# Mutational analysis of a nanobody designed against a DnaA C-terminal domain protein

The target was a bacterial chromosomal replication initiator DnaA C-terminal domain-containing protein.

Target sequence: MPDIFHAVDSVFGNDPTLARVLKIYLCRQHTVEKLKVIGTNFGISASAVSHACKRVTDRIRINSKLRKKIEKINKKLNRSRSKT

Starting nanobody, numbered sequentially along the chain: QVQLQESGGGLVQAGGSLRLSCAGSGRTSDIVRTAWFRQAPGKEREFVSSINAGGSNTVYRDSVKGRFTIARDNAANAVYLQMNSLKPEDTAVYYCAAKDQFEPDWYWGQGTQVTVSS

Computed backbone of the complex, before any changes:
Amino acid sequence: MPDIFHAVDSVFGNDPTLARVLKIYLCRQHTVEKLKVIGTNFGISASAVSHACKRVTDRIRINSKLRKKIEKINKKLNRSRSKT
Amino acid sequence: QVQLQESGGGLVQAGGSLRLSCAGSGRTSDIVRTAWFRQAPGKEREFVSSINAGGSNTVYRDSVKGRFTIARDNAANAVYLQMNSLKPEDTAVYYCAAKDQFEPDWYWGQGTQVTVSS
């Protein structure tokens, strides 16, 4: 998860509210962790994680600029290994 | 959008080996993670192993570490699960699942039966 948080902050660090929601979403996409475990990292419930991910999914469908930035983050995460 | 087909299941004696394959078709370039899950009769589906699209990050359920190896062959659009030192408790239907970068839910294959006899 730390590499996910770093990658999001590098692209969306000037919008902390959006950055937080994208961290939740990308943890769900890039890990096998249950929603409850993801929520613990952000102090929220499993249902709040689910709602946040649905919001991001809906925005990606209509916002090509956001979609392209997410694609860039995903390419970085899929190629890089965690240093730890 | 993504179709997954498992193969390689069967009946094997305890201590034996099987190699499961998951062939992907459709928009496989969007996949960020592929995983194996399993479900025994009367139990919940449980995670077994996963690998990221680049092959650099693998995760294993503790009970299969050292016995199972996940690998991917991007040229073949395939993910494999090498299962060694099989035990009767490994008996289950094994499902391949994939997650693409834009969809929150897993895409699922139809499953392949693995039966380990004692």

All structures and binding effects described here were computed, not measured.

## p.Asp105Ser

The p.Asp105Ser mutation replaced a CDR3 aspartate that formed a salt bridge with target Arg28. By the model's reckoning, the mutant bound about as well as the starting design, which was retained. Ser105 only grazed Arg28, while binder Pro104 gained packing against it. The salt bridge therefore seemed dispensable, or was offset by that packing.

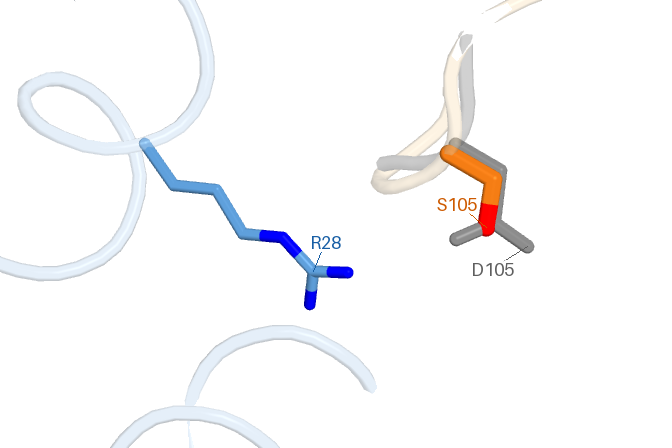
The p.Asp105Ser site beside Arg28, with the old side chain in gray, the new one in orange and target residues in blue. Each close-up shows one of several predicted models, with close polar atoms joined by dashes; the text follows the consensus of the predictions, so the two can differ.

## p.Arg33Trp

In CDR1, Arg33 hydrogen-bonded to the backbone of target His30 and packed against target Thr31. Changing it to tryptophan decreased the predicted affinity, and the mutation was dropped. The mutant could not be placed reliably on the target. A rigid indole may have fitted poorly where a flexible arginine had lain.

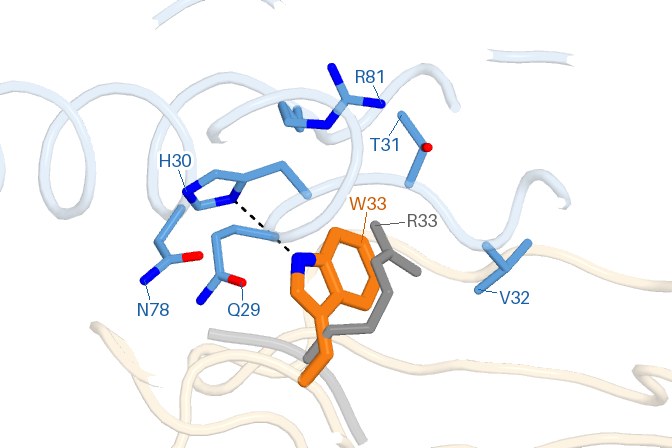
The p.Arg33Trp site with target residues including His30 and Thr31.

## p.Glu103Pro and p.Pro104Ala

In CDR3, the backbones of Glu103 and Pro104 hydrogen-bonded to target Gln29 and Arg28, respectively, and Pro104 packed against target Thr57. In the prediction, the pair of mutations appeared to impair binding severely, and it was discarded. No dependable binding mode emerged. Shifting the proline by one position may have reshaped the loop, although neither mutation was tested alone.

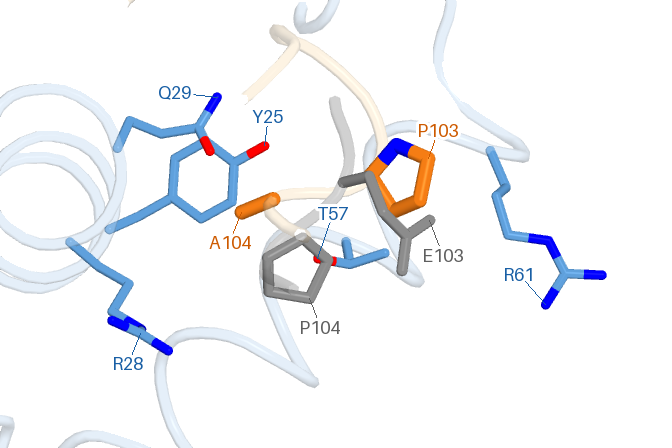
The p.Glu103Pro and p.Pro104Ala sites near target Arg28, Gln29 and Thr57.

## p.Ala53Pro and p.Gly54Ser

In CDR2, Ala53 packed against target Asn78, near the end of a helix, and Gly54 hardly reached it. The double mutant was predicted to grip the target more firmly than the starting design and became the best design so far. Pro53 kept the packing, and Ser54 both packed against Asn78 and hydrogen-bonded to its backbone and side chain. Binder Arg33 lost its bond to target His30. The serine hydroxyl plausibly suited this polar site while proline stiffened the loop, but this mutant could not separate their contributions.

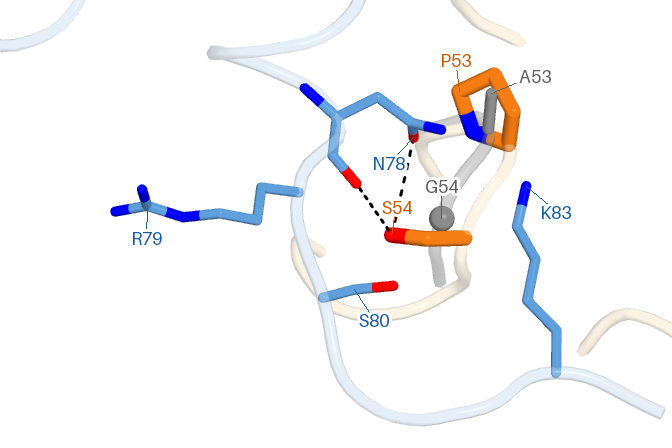
The p.Ala53Pro and p.Gly54Ser sites near target Asn78, Arg79 and Ser80.

## p.Asn52Arg and p.Pro53Ile

Binder Asn52 lay in marginal contact with target Leu77 and Asn78, and Pro53 packed against Asn78. Predicted binding after the two mutations was sharply reduced, and neither was kept. The mutant's position on the target was uncertain. Both replacements were bulkier, so either could have crowded CDR2 against the helix.

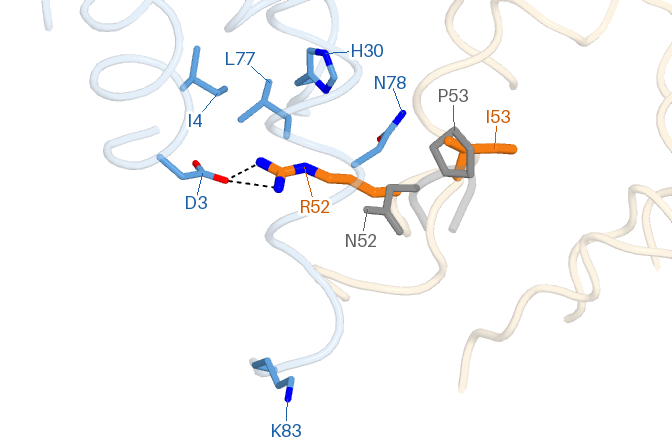
The p.Asn52Arg and p.Pro53Ile sites with target residues including Leu77 and Asn78.

## p.Arg33Ser and p.Phe102Leu

Binder Arg33 now packed against target His30, while Phe102 in CDR3 rested on the helical target residues Ile60, Arg67 and Glu71. The model rated the double mutant a far weaker binder than the best design so far, and it was rejected. No reliable complex was obtained. Leucine may have underfilled the surface covered by the phenyl ring, but the shortening of residue 33 could equally have mattered.

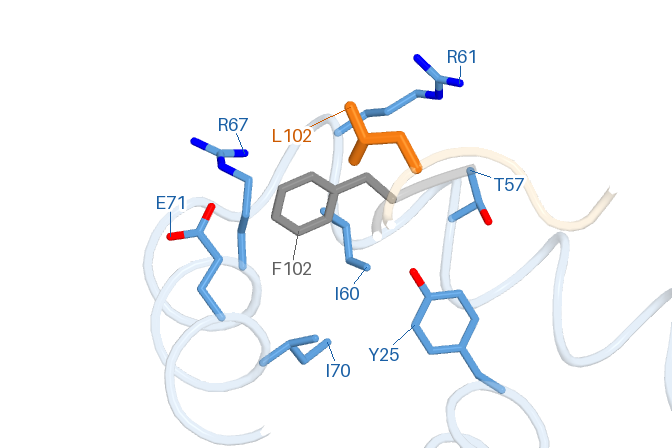
The p.Phe102Leu site near target Ile60, Arg67, Ile70 and Glu71.

## p.Ser56Glu and p.Pro104Asp

Ser56 in CDR2 brushed target Asn78 and Ser80. Binder Pro104 packed against target Arg28 and Thr57 and made a backbone hydrogen bond to Arg28. The two acidic substitutions greatly decreased the computed affinity and were not carried forward. The model found no convincing arrangement, despite the target's many basic residues. Loss of the proline ring was a possible cause, though a contribution from Glu56 could not be excluded.

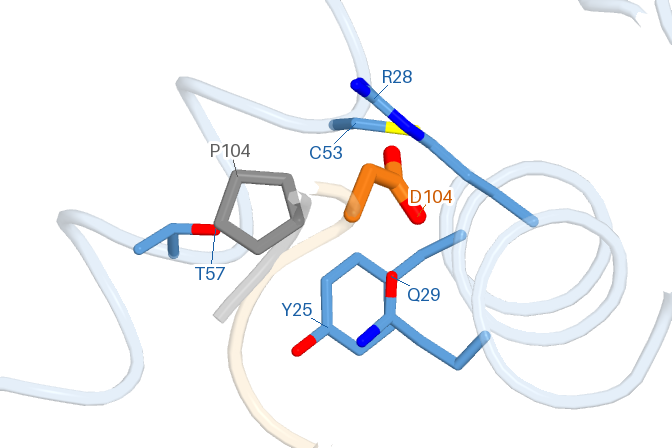
The p.Pro104Asp site near target Tyr25, Arg28 and Thr57, with the mutant laid onto the earlier design's pose.

## p.Ser56His

Binder Ser56, with its light contacts to target Asn78 and Ser80, was next changed to histidine. The mutation appeared to have little effect on predicted binding, and serine was retained. His56 packed against target Arg81, but binder Ser54 lost one hydrogen bond to Asn78. The gain and the loss may have cancelled.

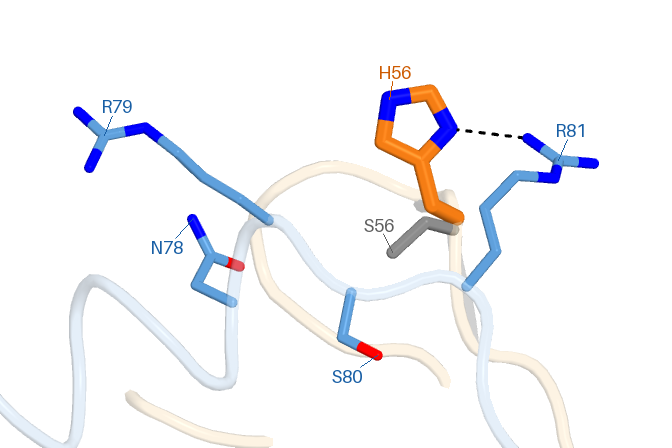
The p.Ser56His site near target Asn78, Ser80 and Arg81.

## p.Ser54Thr and p.Glu103Met

Binder Ser54 made several hydrogen bonds with target Asn78, and Glu103 bonded through its backbone to target Gln29. The two mutations yielded a binder expected to hold the target less firmly, and they were set aside. Met103 preserved the backbone bond. Thr54 still packed against Asn78 but kept only the hydrogen bond to that residue's backbone. Its extra methyl group may have disturbed the bonding geometry, although the effect of Met103 was not separated.

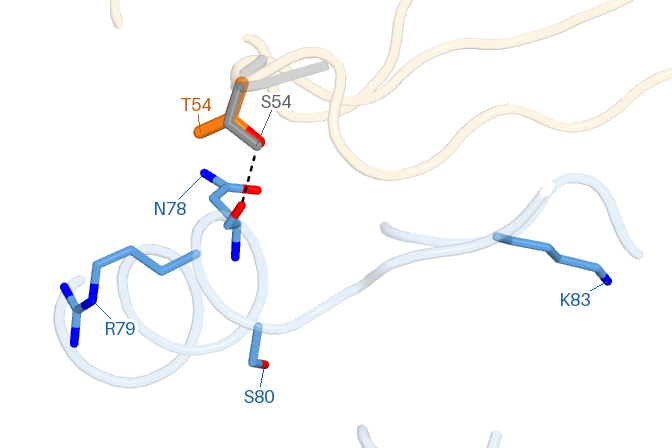
The p.Ser54Thr site near target Asn78, Arg79 and Ser80.

## p.Ser54Gly

This mutation removed the binder side chain that packed against and hydrogen-bonded to target Asn78, restoring the original glycine while keeping Pro53. Modelled binding was reduced, so Ser54 stayed. Gly54 made only a bond from its own backbone to Asn78. As a single change, this showed that serine itself contributed, probably through its hydroxyl.

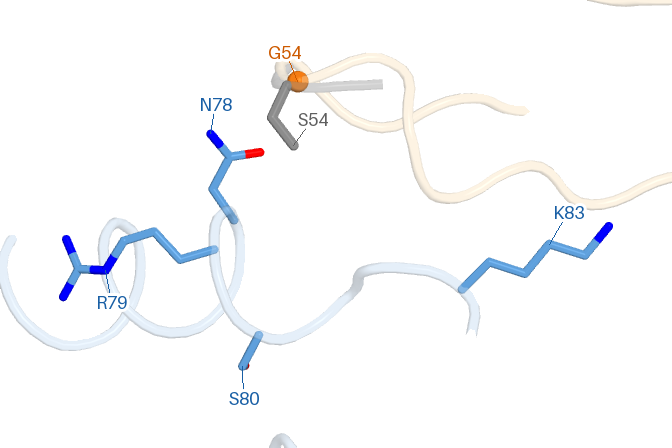
The p.Ser54Gly site beside target Asn78 and its neighbors Arg79 and Ser80.

## p.Asn52Phe

Binder Asn52, at the edge of contact with target Leu77 and Asn78, was replaced by phenylalanine. By the model's estimate, the mutant was a much weaker binder than the best design so far, and it was discarded. It could not be docked with confidence. Together with the Arg52 mutant, this suggested little room for a large side chain, or a role for asparagine in shaping CDR2.

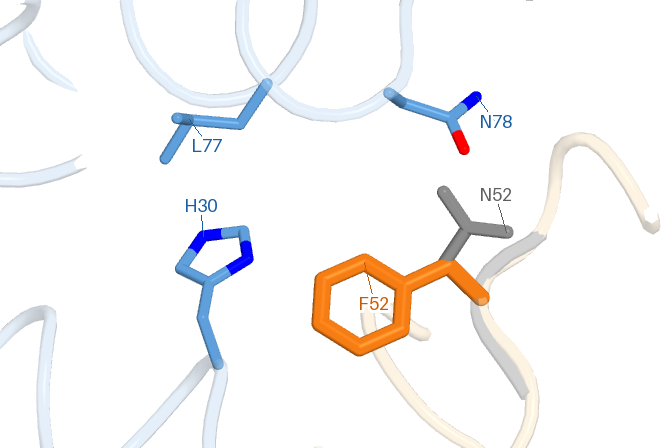
The p.Asn52Phe site near target His30, Leu77 and Asn78, with the mutant superimposed on the earlier design's pose.

## p.Lys99Arg and p.Glu103Pro

Lys99 in CDR3 packed against target Gln29 and lay near the like-charged target Arg28, while Glu103 made its backbone bond to Gln29. Together, the mutations increased the predicted affinity, giving a new best design so far. Arg99 hydrogen-bonded to the backbone of Arg28 and packed against both Arg28 and Gln29. Pro103 exchanged the backbone bond for packing on target Thr57.

Neighboring contacts also shifted. Binder Phe102 and Pro104 gained packing on target Tyr25, the backbone bond of binder Gln101 moved from Tyr25 to Gln29, and binder Asp100 lost its bond to Gln29. Binder Val32 lost contact with target Asn74. The broad guanidinium group and consecutive prolines may have seated the loop better, but their effects were not isolated. Since Pro103 was accommodated here, its earlier pairing with Ala104 may have suffered from the loss of Pro104.

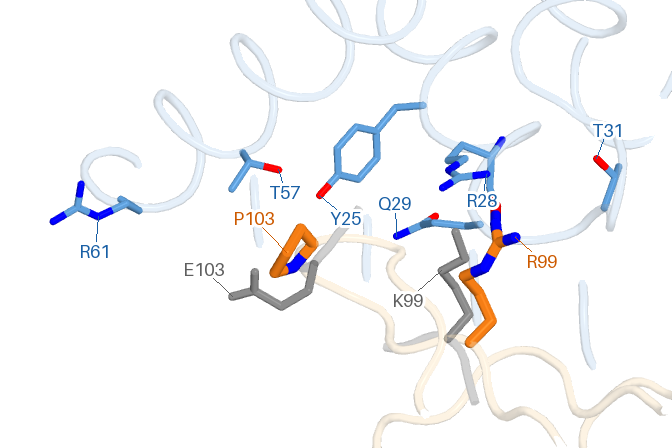
The p.Lys99Arg and p.Glu103Pro sites near target Tyr25, Arg28, Gln29 and Thr57.

## p.Pro103Glu and p.Pro104Ala

Binder Pro103 packed against target Thr57, and Pro104 against target Tyr25, Arg28 and Gln29. Replacing both appeared to impair modelled binding greatly, and the prolines were kept. Glu103 made backbone hydrogen bonds to Tyr25 and Gln29, and Ala104 made one to Arg28, but the packing of both rings was gone. Binder Phe102 also lost contact with target Tyr25 and Ile70, while binder residues 32, 100 and 101 reverted to their earlier contacts. Backbone bonds apparently did not compensate for the lost packing and rigidity.

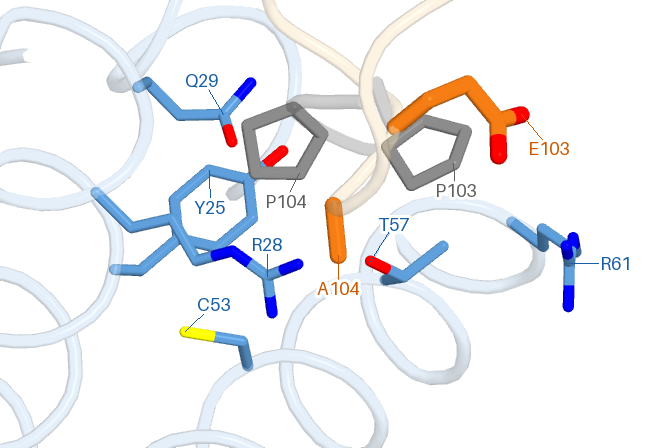
The p.Pro103Glu and p.Pro104Ala sites with target residues including Tyr25, Arg28, Gln29 and Thr57.

## p.Asp100Asn

Asp100 in CDR3 had no persistent contact with the target in the best design so far. Changing it to asparagine yielded a binder predicted to grip the target more firmly, and the mutation was carried forward. Asn100 made no steady contact either, so the contacts did not explain the gain.

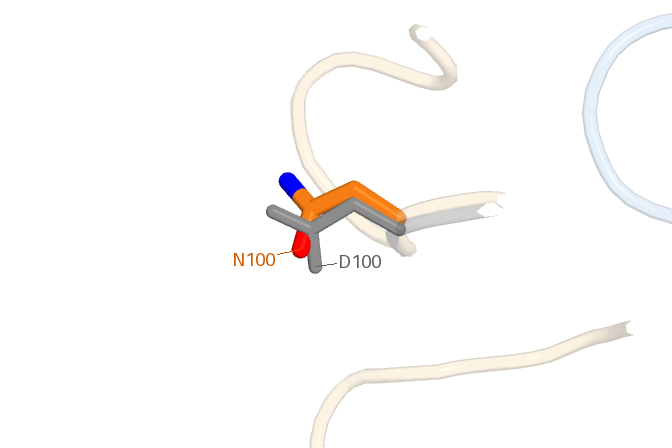
The p.Asp100Asn site, with no target residue close enough to be drawn.

## p.Pro53Ala and p.Arg99Lys

These mutations restored two starting residues. Binder Pro53 packed against target Asn78, while Arg99 packed against target Arg28 and Gln29 and now hydrogen-bonded to the backbones of target Arg28 and Thr31. Computed binding after the reversions was greatly reduced, and they were rejected. Ala53 traded packing for a backbone bond to Asn78, and Lys99 lost the Thr31 bond and the packing on Arg28. Binder Arg33 regained its bond to target His30, and binder Asp105 formed a salt bridge with Arg28, but these did not make up the deficit. Lysine's narrower tip, a looser CDR2 or both may have been responsible.

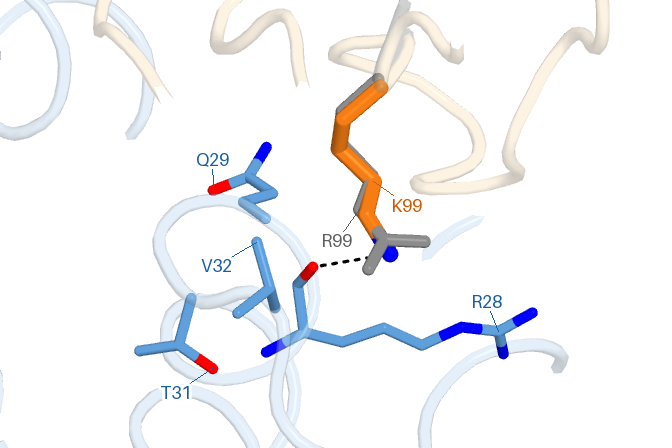
The p.Arg99Lys site near target Arg28, Gln29 and Thr31.

## p.Arg99Tyr

Binder Arg99, which bridged the backbones of target Arg28 and Thr31, was changed to tyrosine. The model ranked this mutant a far weaker binder than the best design so far, and arginine was retained. No trustworthy placement was found. Tyrosine removed the like-charge pairing with Arg28, but probably lacked the flexibility and multiple hydrogen-bond donors needed to engage both backbone sites.

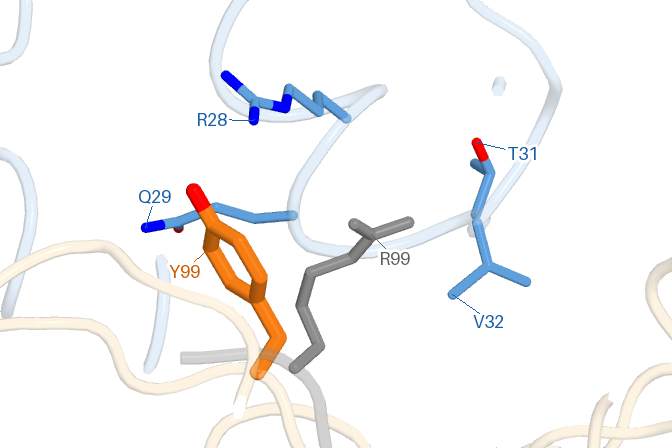
The p.Arg99Tyr site near target Arg28, Gln29, Thr31 and Val32.

## Final design and target preferences

The best design overall carried p.Ala53Pro, p.Gly54Ser, p.Lys99Arg, p.Asp100Asn and p.Glu103Pro. It was predicted to bind far better than the starting nanobody, with a confidently modelled interface.

Final sequence: QVQLQESGGGLVQAGGSLRLSCAGSGRTSDIVRTAWFRQAPGKEREFVSSINPSGSNTVYRDSVKGRFTIARDNAANAVYLQMNSLKPEDTAVYYCAARNQFPPDWYWGQGTQVTVSS

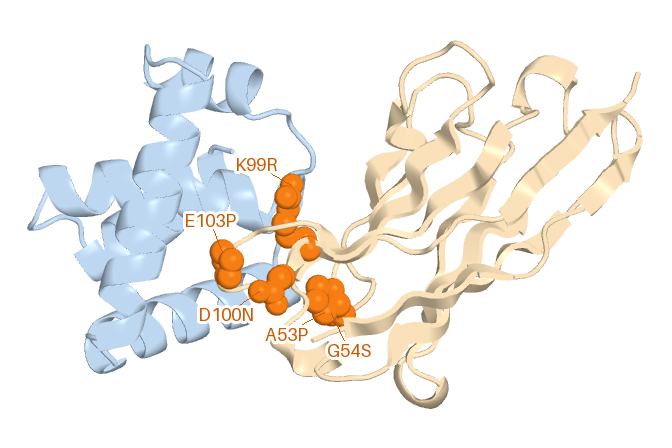
The final complex, with the target in pale blue, the binder in pale orange and side chains that differ from the start as orange spheres.

The predictions favored a CDR3 that combined hydrogen bonding with ring packing. Arginine at binder position 99 engaged the backbones of target Arg28 and Thr31, and Gln101 bonded to target Gln29 and Asn74. The aromatic Phe102 covered target Tyr25, Ile60, Arg67, Ile70 and Glu71, while prolines at 103 and 104 packed against target Thr57, Tyr25, Arg28 and Gln29. Asparagine was preferred to aspartate at 100, for reasons that remained unclear.

In CDR2, the predictions favored proline at 53 and a small hydroxyl-bearing serine at 54, both against target Asn78. Framework Phe47 and CDR3 Trp106 supplied hydrophobic packing on target Val32, but were not varied. Histidine at binder position 56 and serine at 105 made little predicted difference.

The predictions disfavored bulky residues at binder position 52, tryptophan at 33, glycine at 54 and tyrosine at 99. Every mutant lacking Pro104 also fared much worse, although each carried a second mutation. Overall, close packing and well-placed hydrogen bonds appeared to matter more than pairing charges with this basic target.